# Fitting a nanobody to the strands of a YokE-like PH domain

How do you grip a surface where greasy side chains, backbone hydrogen-bonding groups and charges of both signs sit side by side? Covering the nonpolar parts usually pays, but every polar group stripped of water along the way needs a new partner. That is the problem posed by this site on a YokE-like PH domain-containing protein from Cerasibacillus.

Target sequence: MKLLAVQPYIKVQRKITTIKQTKENDQREMRLYDDRVLTKYHEFLIEDVFDMSYRNIGEYGGLLYLHTVKGVYSYQVTSTPQDFIDTFKKTFKKKR

Starting nanobody (VHH, 125 residues): QVQLVESGGGLVQTGGSLRLSCAASGRTSSILLIGWFRQAPGKEREFVSSIFWSDGEAFYANSVKGRFTISRDNAKNTVYLQMNSLKAEDTAVYYCAARVLGGRLTDDPSSYQYWGQGTQVTVSS

This is the structural model for those sequences.
């Protein structure tokens, strides 16, 4: 198991009893290994991740999407994940 | 935004041990990885070891595996490099570095954004 790339993302807290969405000090990272993608709460086998995409929302960040067998997962990022996505595609998705 | 201060370098005989410390301050919540690099005279700066700030998963260059151990104490914002069974070829200035940006993981110093001043380790034969 070899680490290939890392991408920081922000935890978005959504408690039923609070309306406030806060950016806590809980910096998190997505890790791309040669056989899986690891986040704080999820582990995806590489064969279960079909694609990754990024939607830039503004100068302060955007959304990174993982397209998986279990659905689409979205992660708020404050820095471009393009190098992370490119590493995934170059390593696991054959370019024509 | 991140300051790093190394300590613990010195002179030691072959086979001996040293423990380096890297104290981090500033915006330490932004740190993804802390790495140790070293540079011997006439050589390029080379990767020694790294550790995830969040959970302590560690990585080592082949030349130091089994002899060096990296660890963290996030309550003290400090990373340690325990160096055992030291050899003459371990003589170098040792640098602590912090990576705060995402992207492809390489052992290249250019992937780290913040650097300490370095601490000299000299292993006498």
């Amino acid at each position: 198991m070899k680490l290939l790339a890392v991408q920081p993302y922000i935890k978005v807290q959504r408690k039923i009893t609070t309306i406030k969405q806060t950016k806590e000090n809980d910096q998190r990272e997505m890790r791309l290994y040669d056989d899986r993608v690891l986040t704080k709460y999820h582990e995806f086998l590489i064969e279960d991740v079909f694609d990754m995409s990024y939607r830039n929302i503004g100068e302060y960040g955007g959304l990174l999407y993982l397209h998986t067998v279990k659905g689409v997962y979205s992660y708020q990022v404050t820095s471009t994940p393009q190098d992370f996505i490119d590493t995934f595609k170059k390593t696991f998705k054959k370019k024509r | 935004q991140v300051q790093l201060v190394e300590s613990g370098g010195g002179l030691v005989q072959t086979g001996g041990s040293l423990r380096l410390s890297c104290a981090a301050s500033g915006r330490t919540s932004s740190i993804l990885l802390i790495g140790w690099f070293r540079q011997a005279p006439g050589k390029e700066r080379e990767f020694v070891s790294s550790i995830f700030w969040s959970d302590g998963e560690a990585f080592y260059a082949n030349s130091v595996k089994g002899r060096f151990t990296i660890s963290r104490d996030n309550a003290k914002n400090t990373v340690y490099l325990q160096m055992n069974s030291l050899k003459a070829e371990d003589t170098a200035v040792y640098y602590c570095a912090a990576r705060v940006l995402g992207g492809r993981l390489t052992d290249d110093p250019s992937s780290y954004q913040y650097w300490g001043q370095g601490t000299q380790v000299t292993v006498s034969s």

All structures and outcomes here are computed predictions, not measurements, and real binding may differ. Numbering runs sequentially along each chain and follows no antibody scheme.

In the starting model, the binder's CDR3 pairs backbone to backbone with a target strand, Gly103 with target Val6 and Leu105 with target Leu4. CDR2 faces a charged patch around target Glu29 and Arg31, while Leu32 of CDR1 rests on target Val6 and Pro8. Each trial modifies the best design so far, the incumbent, and is judged against it.

## The CDR3 strand pairing and the CDR2 polar contacts

Trial 1 makes the binder substitution Gly103→Tyr, under which interaction with the target is predicted to be strongly disfavoured. Glycine hydrogen-bonds to the backbone of target Val6, whereas the tyrosine variant cannot be placed reliably on the target. Tyrosine has the same backbone groups, so the likely trouble is either room for its ring or a backbone shape that only glycine adopts easily.

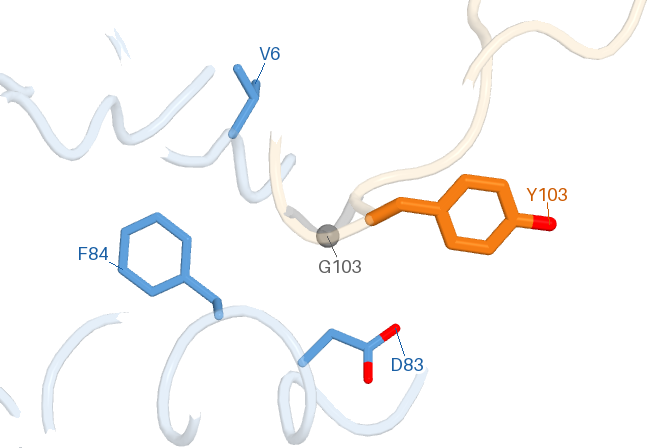
Gly103→Tyr near target Val6, Asp83 and Phe84, with the old side chain in gray, the new one in orange and target residues in blue. These views use one predicted model apiece and draw its polar contacts as dashes; a bond that most other predictions lack is treated as absent in the text.

Trial 2 pairs Ser54→Arg in CDR2 with Arg104→Tyr in CDR3, and our model estimates that they diminish binding. Ser54 hydrogen-bonds to target Glu29 and Arg31; arginine instead forms a salt bridge with Glu29 and lies against target Arg28. Position 104 loses its backbone hydrogen bond to target Asp83, and the tyrosine only grazes the surface. Binder Leu105 gains packing on target Leu4, Ala5 and Val6, apparently too little to compensate. This trial cannot divide the blame between the substitutions.

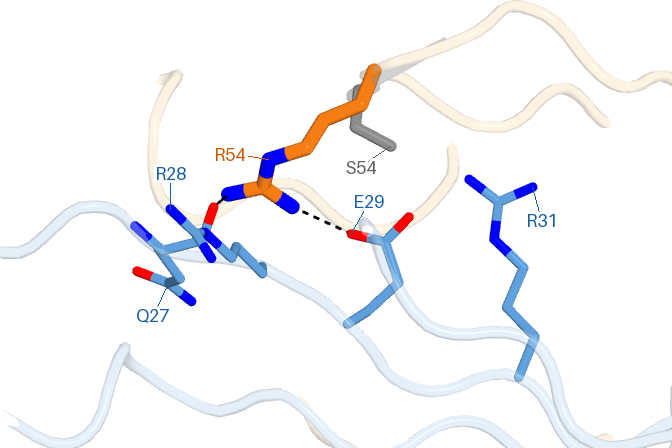
Ser54→Arg with target Gln27, Arg28, Glu29 and Arg31.

With Gly103→Leu and Leu105→Gly in trial 3, the binder is expected to bind far less avidly. Both positions keep their backbone pairing, but the side chain that covered target Leu3 is gone, as is the bond from binder Arg104 to target Asp83. Whichever substitution matters more, strand pairing alone seems insufficient.

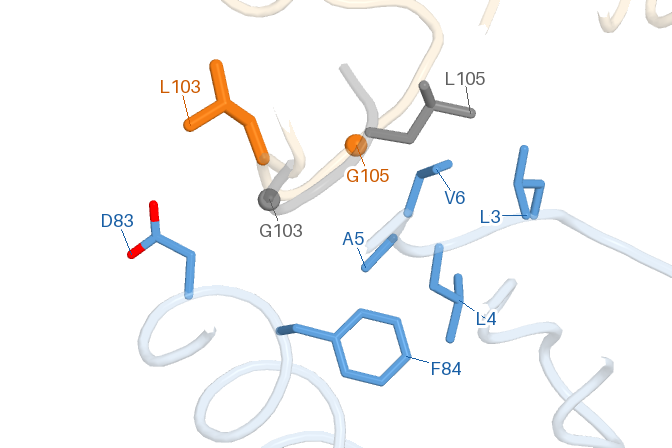
Gly103→Leu and Leu105→Gly with target Leu3 through Val6, Asp83 and Phe84.

Trial 4 tries Ser54→Thr, and here predicted binding holds about steady. Threonine retains a hydroxyl and the hydrogen bonds to target Glu29 and Arg31, and adds contact with target Gln27. The extra methyl group appears tolerated without being useful, so the starting design remains the incumbent.

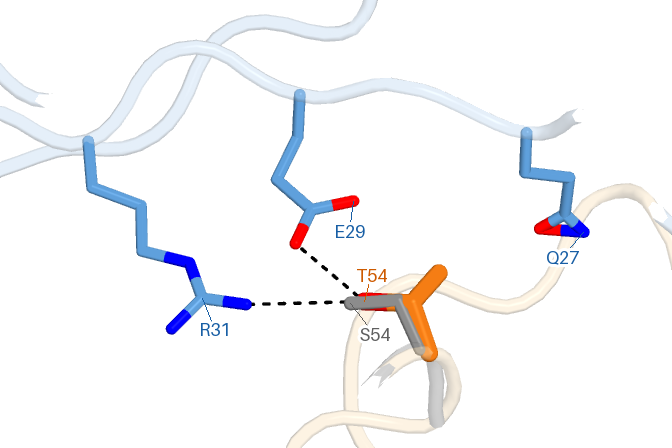
Ser54→Thr beside target Gln27, Glu29 and Arg31.

Engineered into the incumbent in trial 5, Phe52→Gln and Leu105→Phe greatly loosen modelled binding. Binder Phe52 in CDR2 originally spans target Leu3, Val6, Glu29 and Arg31, and Leu105 also leans on Leu3. The variant yields no trustworthy complex. A polar amide may cover this surface poorly, a rigid ring may crowd position 105, or both.

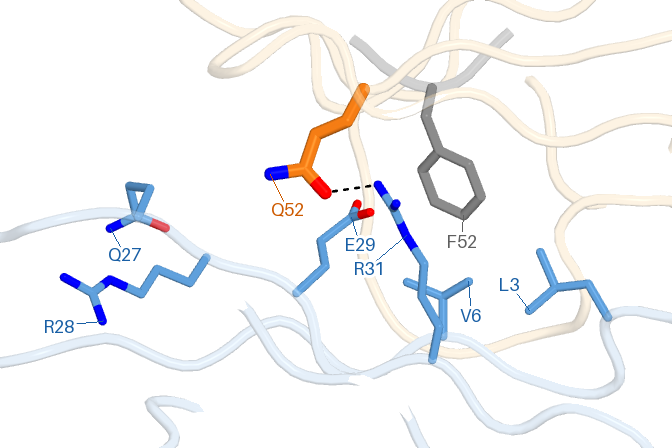
Phe52→Gln among target residues including Leu3, Val6, Glu29 and Arg31.

For trial 6, consider Gly103→Arg, which is predicted to worsen binding severely. One might imagine arginine reaching the nearby target Asp83, but the original pairing with target Val6 gives way to an uncertain placement of the whole binder. A flexible, charged side chain does no more for this position than a ring.

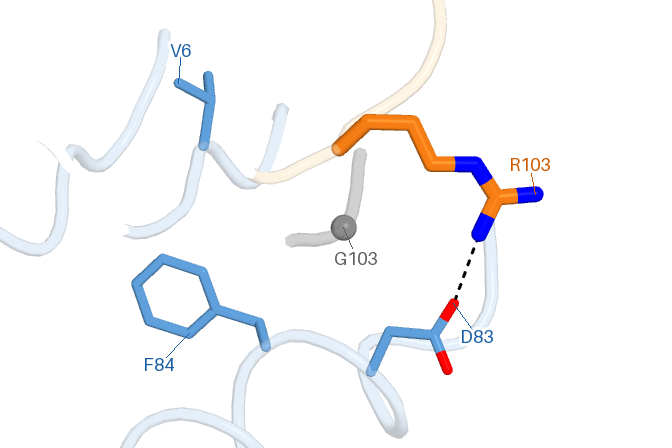
Gly103→Arg near target Val6, Asp83 and Phe84.

Under the Ser54→Asp and Gly103→Ser variant of trial 7, the computed interaction is heavily disfavoured. The original residues bond to target Glu29, Arg31 and Val6, but no dependable arrangement emerges for their replacements. Aspartate could be repelled by Glu29, and even serine could be too much at 103; the pair leaves both explanations open.

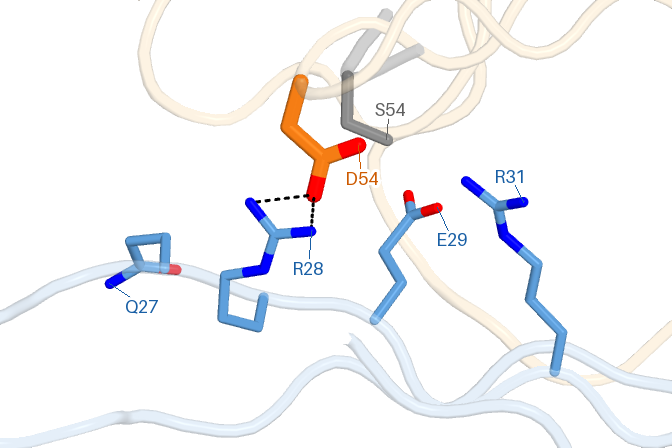
Ser54→Asp with target Gln27, Arg28, Glu29 and Arg31.

In trial 8, our model estimates that Gly103→Phe sharply diminishes binding. Again the backbone bond to target Val6 is replaced by a complex too uncertain to interpret. Since phenylalanine is tyrosine without its hydroxyl, that group is unlikely to explain trial 1.

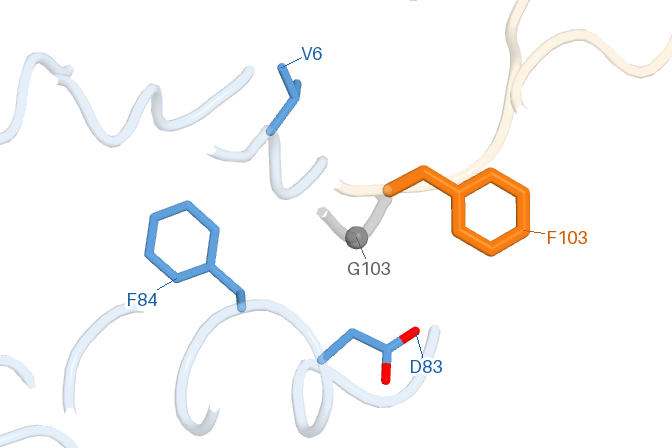
Gly103→Phe near target Val6, Asp83 and Phe84.

## The surface around target Val6 and Arg31

With Arg99→Leu in CDR3, the binder of trial 9 may well bind less avidly, according to the prediction. Arginine only brushes target Val6, while leucine packs against it, an apparently good hydrophobic match. However, binder Arg104 loses its backbone bond to target Asp83, which suggests that Arg99 helps shape the loop despite making little contact itself.

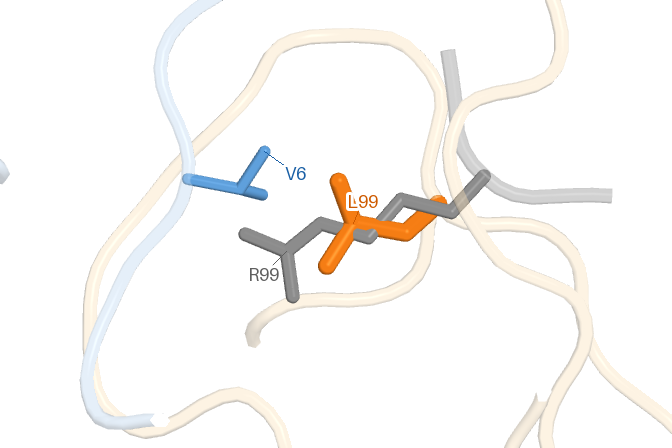
Arg99→Leu beside target Val6.

Trial 10 introduces Asp55→Ala in CDR2, and here the substitution lowers predicted binding a great deal. Aspartate forms a salt bridge with target Arg31, which alanine scarcely reaches, and binder Phe52 also loses contact with target Glu29. The binder has another acid directed at Arg31, Glu57, but it seemingly cannot do the job alone.

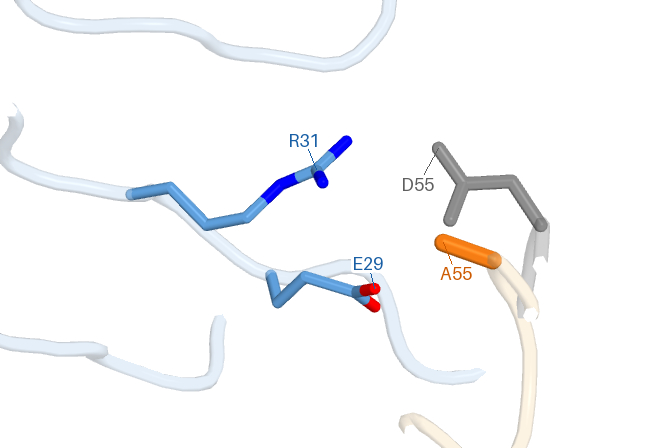
Asp55→Ala with target Glu29 and Arg31.

Built into the incumbent in trial 11, Phe52→Arg drastically loosens computed binding. The ring's packing across target Leu3, Val6, Glu29 and Arg31 is exchanged for no credible binding geometry. A reasonable inference is that a positive charge fits badly between nonpolar side chains and the target's own arginine.

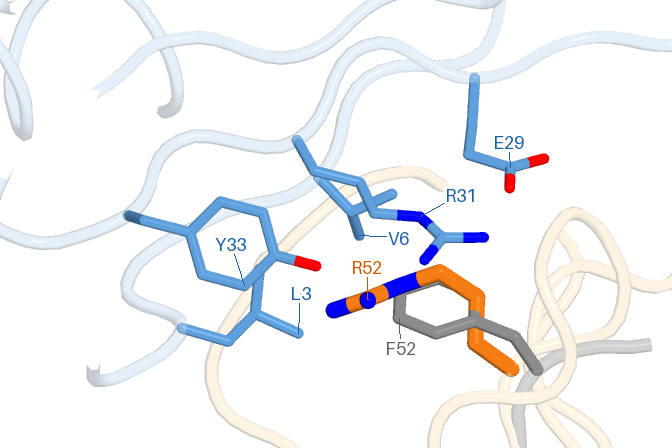
Phe52→Arg, laid onto the earlier design's pose, with target Leu3, Val6, Glu29, Arg31 and Tyr33.

Consider Gly103→Trp in trial 12, which is expected to make binding much worse. The largest side chain replaces the smallest where the binder's backbone meets target Val6, and the model cannot settle on a docking. That agrees with the other aromatic residues tried here.

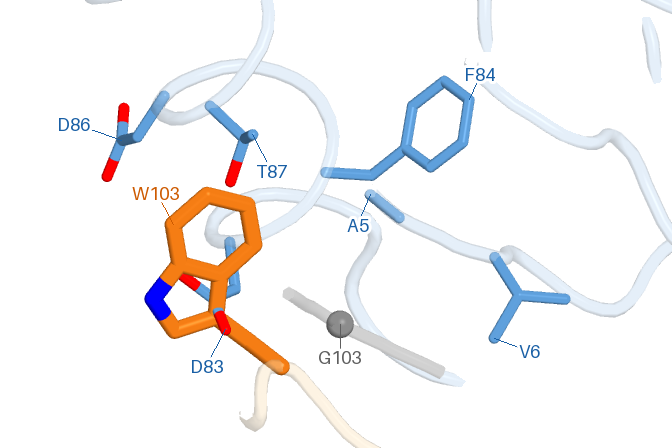
Gly103→Trp, overlaid on the earlier design's pose, with target Ala5, Val6, Asp83, Phe84, Asp86 and Thr87.

Under Gly103→Asp in trial 13, interaction is again predicted to be strongly disfavoured. Glycine's bond to target Val6 has no reliable counterpart, because the variant's position is unresolved. Repulsion from target Asp83 might contribute, but positive and neutral replacements also fail, so limited space or backbone geometry is the more economical explanation.

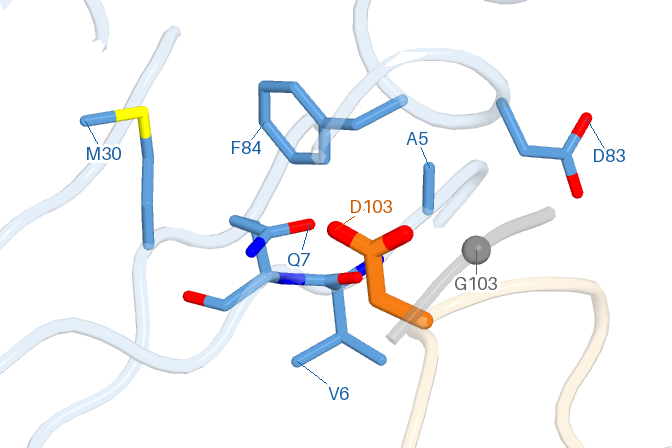
Gly103→Asp, overlaid on the earlier design's pose, with target Ala5, Val6, Gln7, Met30, Asp83 and Phe84.

## CDR1 and the surfaces near target Leu3 and Gln27

For trial 14, our model estimates that Leu32→His in CDR1 greatly diminishes binding. Leucine covers target Val6 and Pro8, whereas histidine keeps only Pro8. Elsewhere, binder Ile31 gains a backbone hydrogen bond to target Gln27 and binder Arg99 settles against Val6, without rescuing the design. A flat, polar ring is probably a poor substitute for leucine on this nonpolar spot.

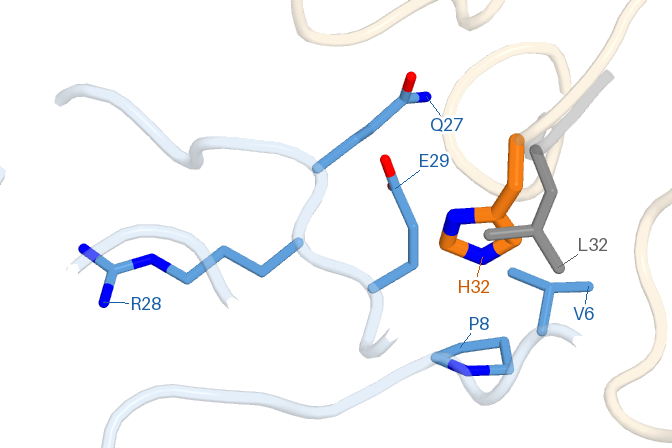
Leu32→His with target Val6, Pro8, Gln27, Arg28 and Glu29.

With Ser29→Phe, also in CDR1, the binder of trial 15 is expected to bind much as before. Both side chains make only glancing contact with target Gln27. The position appears to have room for a ring but gains nothing evident from it, and the substitution is not kept.

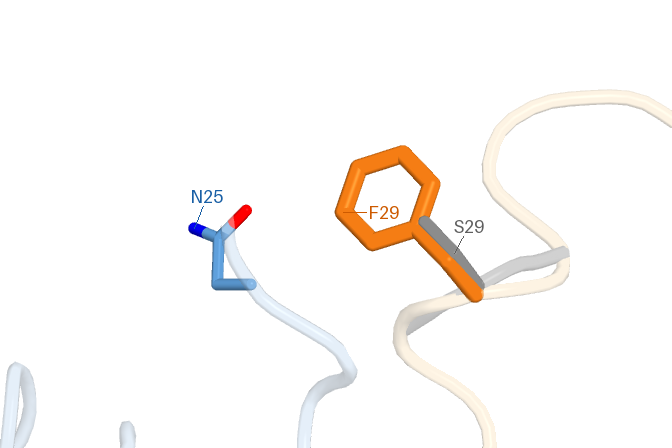
Ser29→Phe near target Asn25.

Trial 16 makes Phe59→Leu in CDR2, and here modelled binding stays roughly level. Phenylalanine rests on target Leu3, while the smaller leucine hardly reaches it, so this contact looks dispensable. The starting design is still the incumbent.

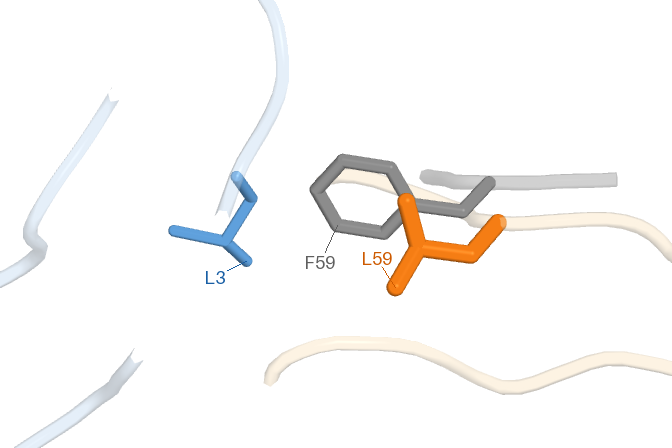
Phe59→Leu beside target Leu3.

Engineered together into the incumbent in trial 17, Ser29→Tyr and Phe52→Met tighten predicted binding. Tyr29, like serine, only skims target Gln27. Met52 keeps the packing on target Val6, Glu29 and Arg31 but gives up Leu3. These contacts do not explain the gain. Flexible, nonpolar methionine might fit the uneven surface better than a ring, but neither substitution is tested alone. Both are carried forward in the new incumbent.

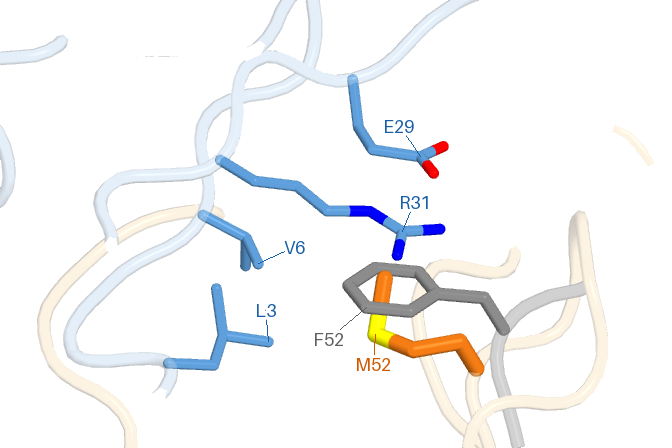
Phe52→Met with target Leu3, Val6, Glu29 and Arg31.

On that background, consider Leu105→Tyr in trial 18, which is computed to worsen binding substantially. Leucine packs against target Leu3 and pairs with the backbone of target Leu4. Tyrosine instead contacts target Thr87, on a helix, and hydrogen-bonds to target Thr91, while binder Arg104 loses its bond to target Asp83. Binder Leu33, Phe59 and Arg99 pick up packing on target Leu3, Tyr33 and Val6, respectively. The likely lesson is that scattered new contacts cannot repay the disturbance to CDR3's hold on the strand.

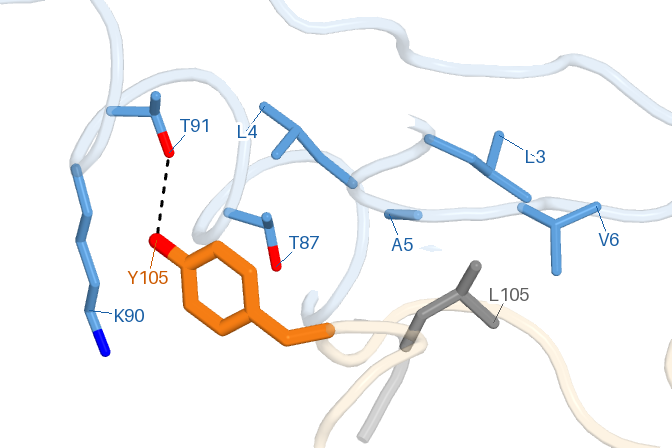
Leu105→Tyr with target Leu3 through Val6, Thr87, Lys90 and Thr91.

Trial 19 adds Ser54→Arg by itself, and under this variant interaction is predicted to be favoured. Serine's hydrogen bonds to target Glu29 and Arg31 give way to one from arginine to the backbone of target Gln27. Binder Met52 gains contact with target Leu3 as binder Phe59 loses it, and binder Glu57 drops its hydrogen bond to target Tyr33. Arginine's reach may be what helps, and the substitution is kept. It also appears in the unsuccessful pair of trial 2, which casts suspicion on Arg104→Tyr, although the background and the arginine's contacts differ too.

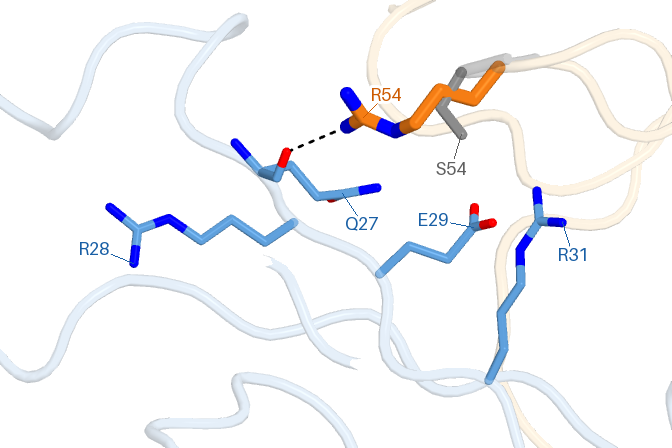
Ser54→Arg beside target Gln27, Arg28, Glu29 and Arg31.

## The interface as a whole

The best design overall carries Ser29→Tyr, Phe52→Met and Ser54→Arg, and is predicted to bind better than the start.

Final sequence: QVQLVESGGGLVQTGGSLRLSCAASGRTYSILLIGWFRQAPGKEREFVSSIMWRDGEAFYANSVKGRFTISRDNAKNTVYLQMNSLKAEDTAVYYCAARVLGGRLTDDPSSYQYWGQGTQVTVSS

Its interface is modelled with confidence, though some details differ from the individual comparisons. In this final model, binder Tyr29 lies against target Glu24 and makes a backbone hydrogen bond to target Gln27. Binder Leu32 rests on target Pro8, Met52 on target Leu3 and Arg104 on target Thr87, while Leu105 covers the target strand from Leu3 to Val6.

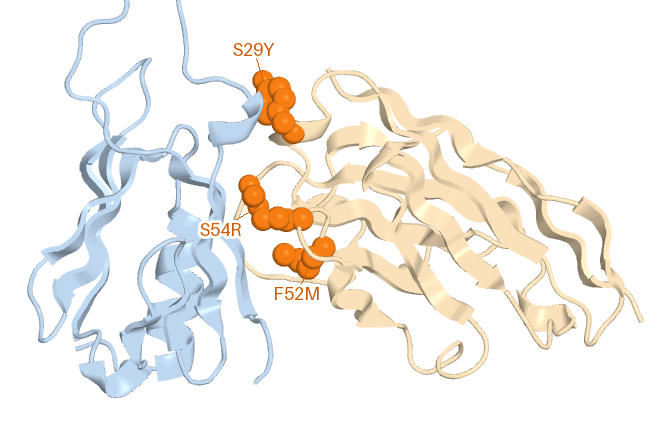
The whole final complex, with the target in pale blue, the binder in pale orange and side chains that differ from the start as orange spheres.

For this target, the predictions favour a CDR3 that pairs with the strand. That means glycine at binder position 103 opposite target Val6, leucine at 105 opposite target Leu4, and an Arg104 backbone that reaches target Asp83. Around this core they favour aliphatic Leu32, an acid at 55 for target Arg31, supported by Glu57, and a nonpolar side chain at 52. The preferred combination has methionine there, tyrosine at 29 and arginine at 54, bonding to the target backbone.

The predictions argue against replacing Gly103, putting a positive charge at 52, an aromatic ring at 105 or histidine at 32, and removing the charge at 55. They also favour keeping Arg99 over a leucine that packs more closely. Binder positions 29, 54 and 59 look the most forgiving places to explore, provided the CDR3 pairing and the salt bridges to target Arg31 stay intact.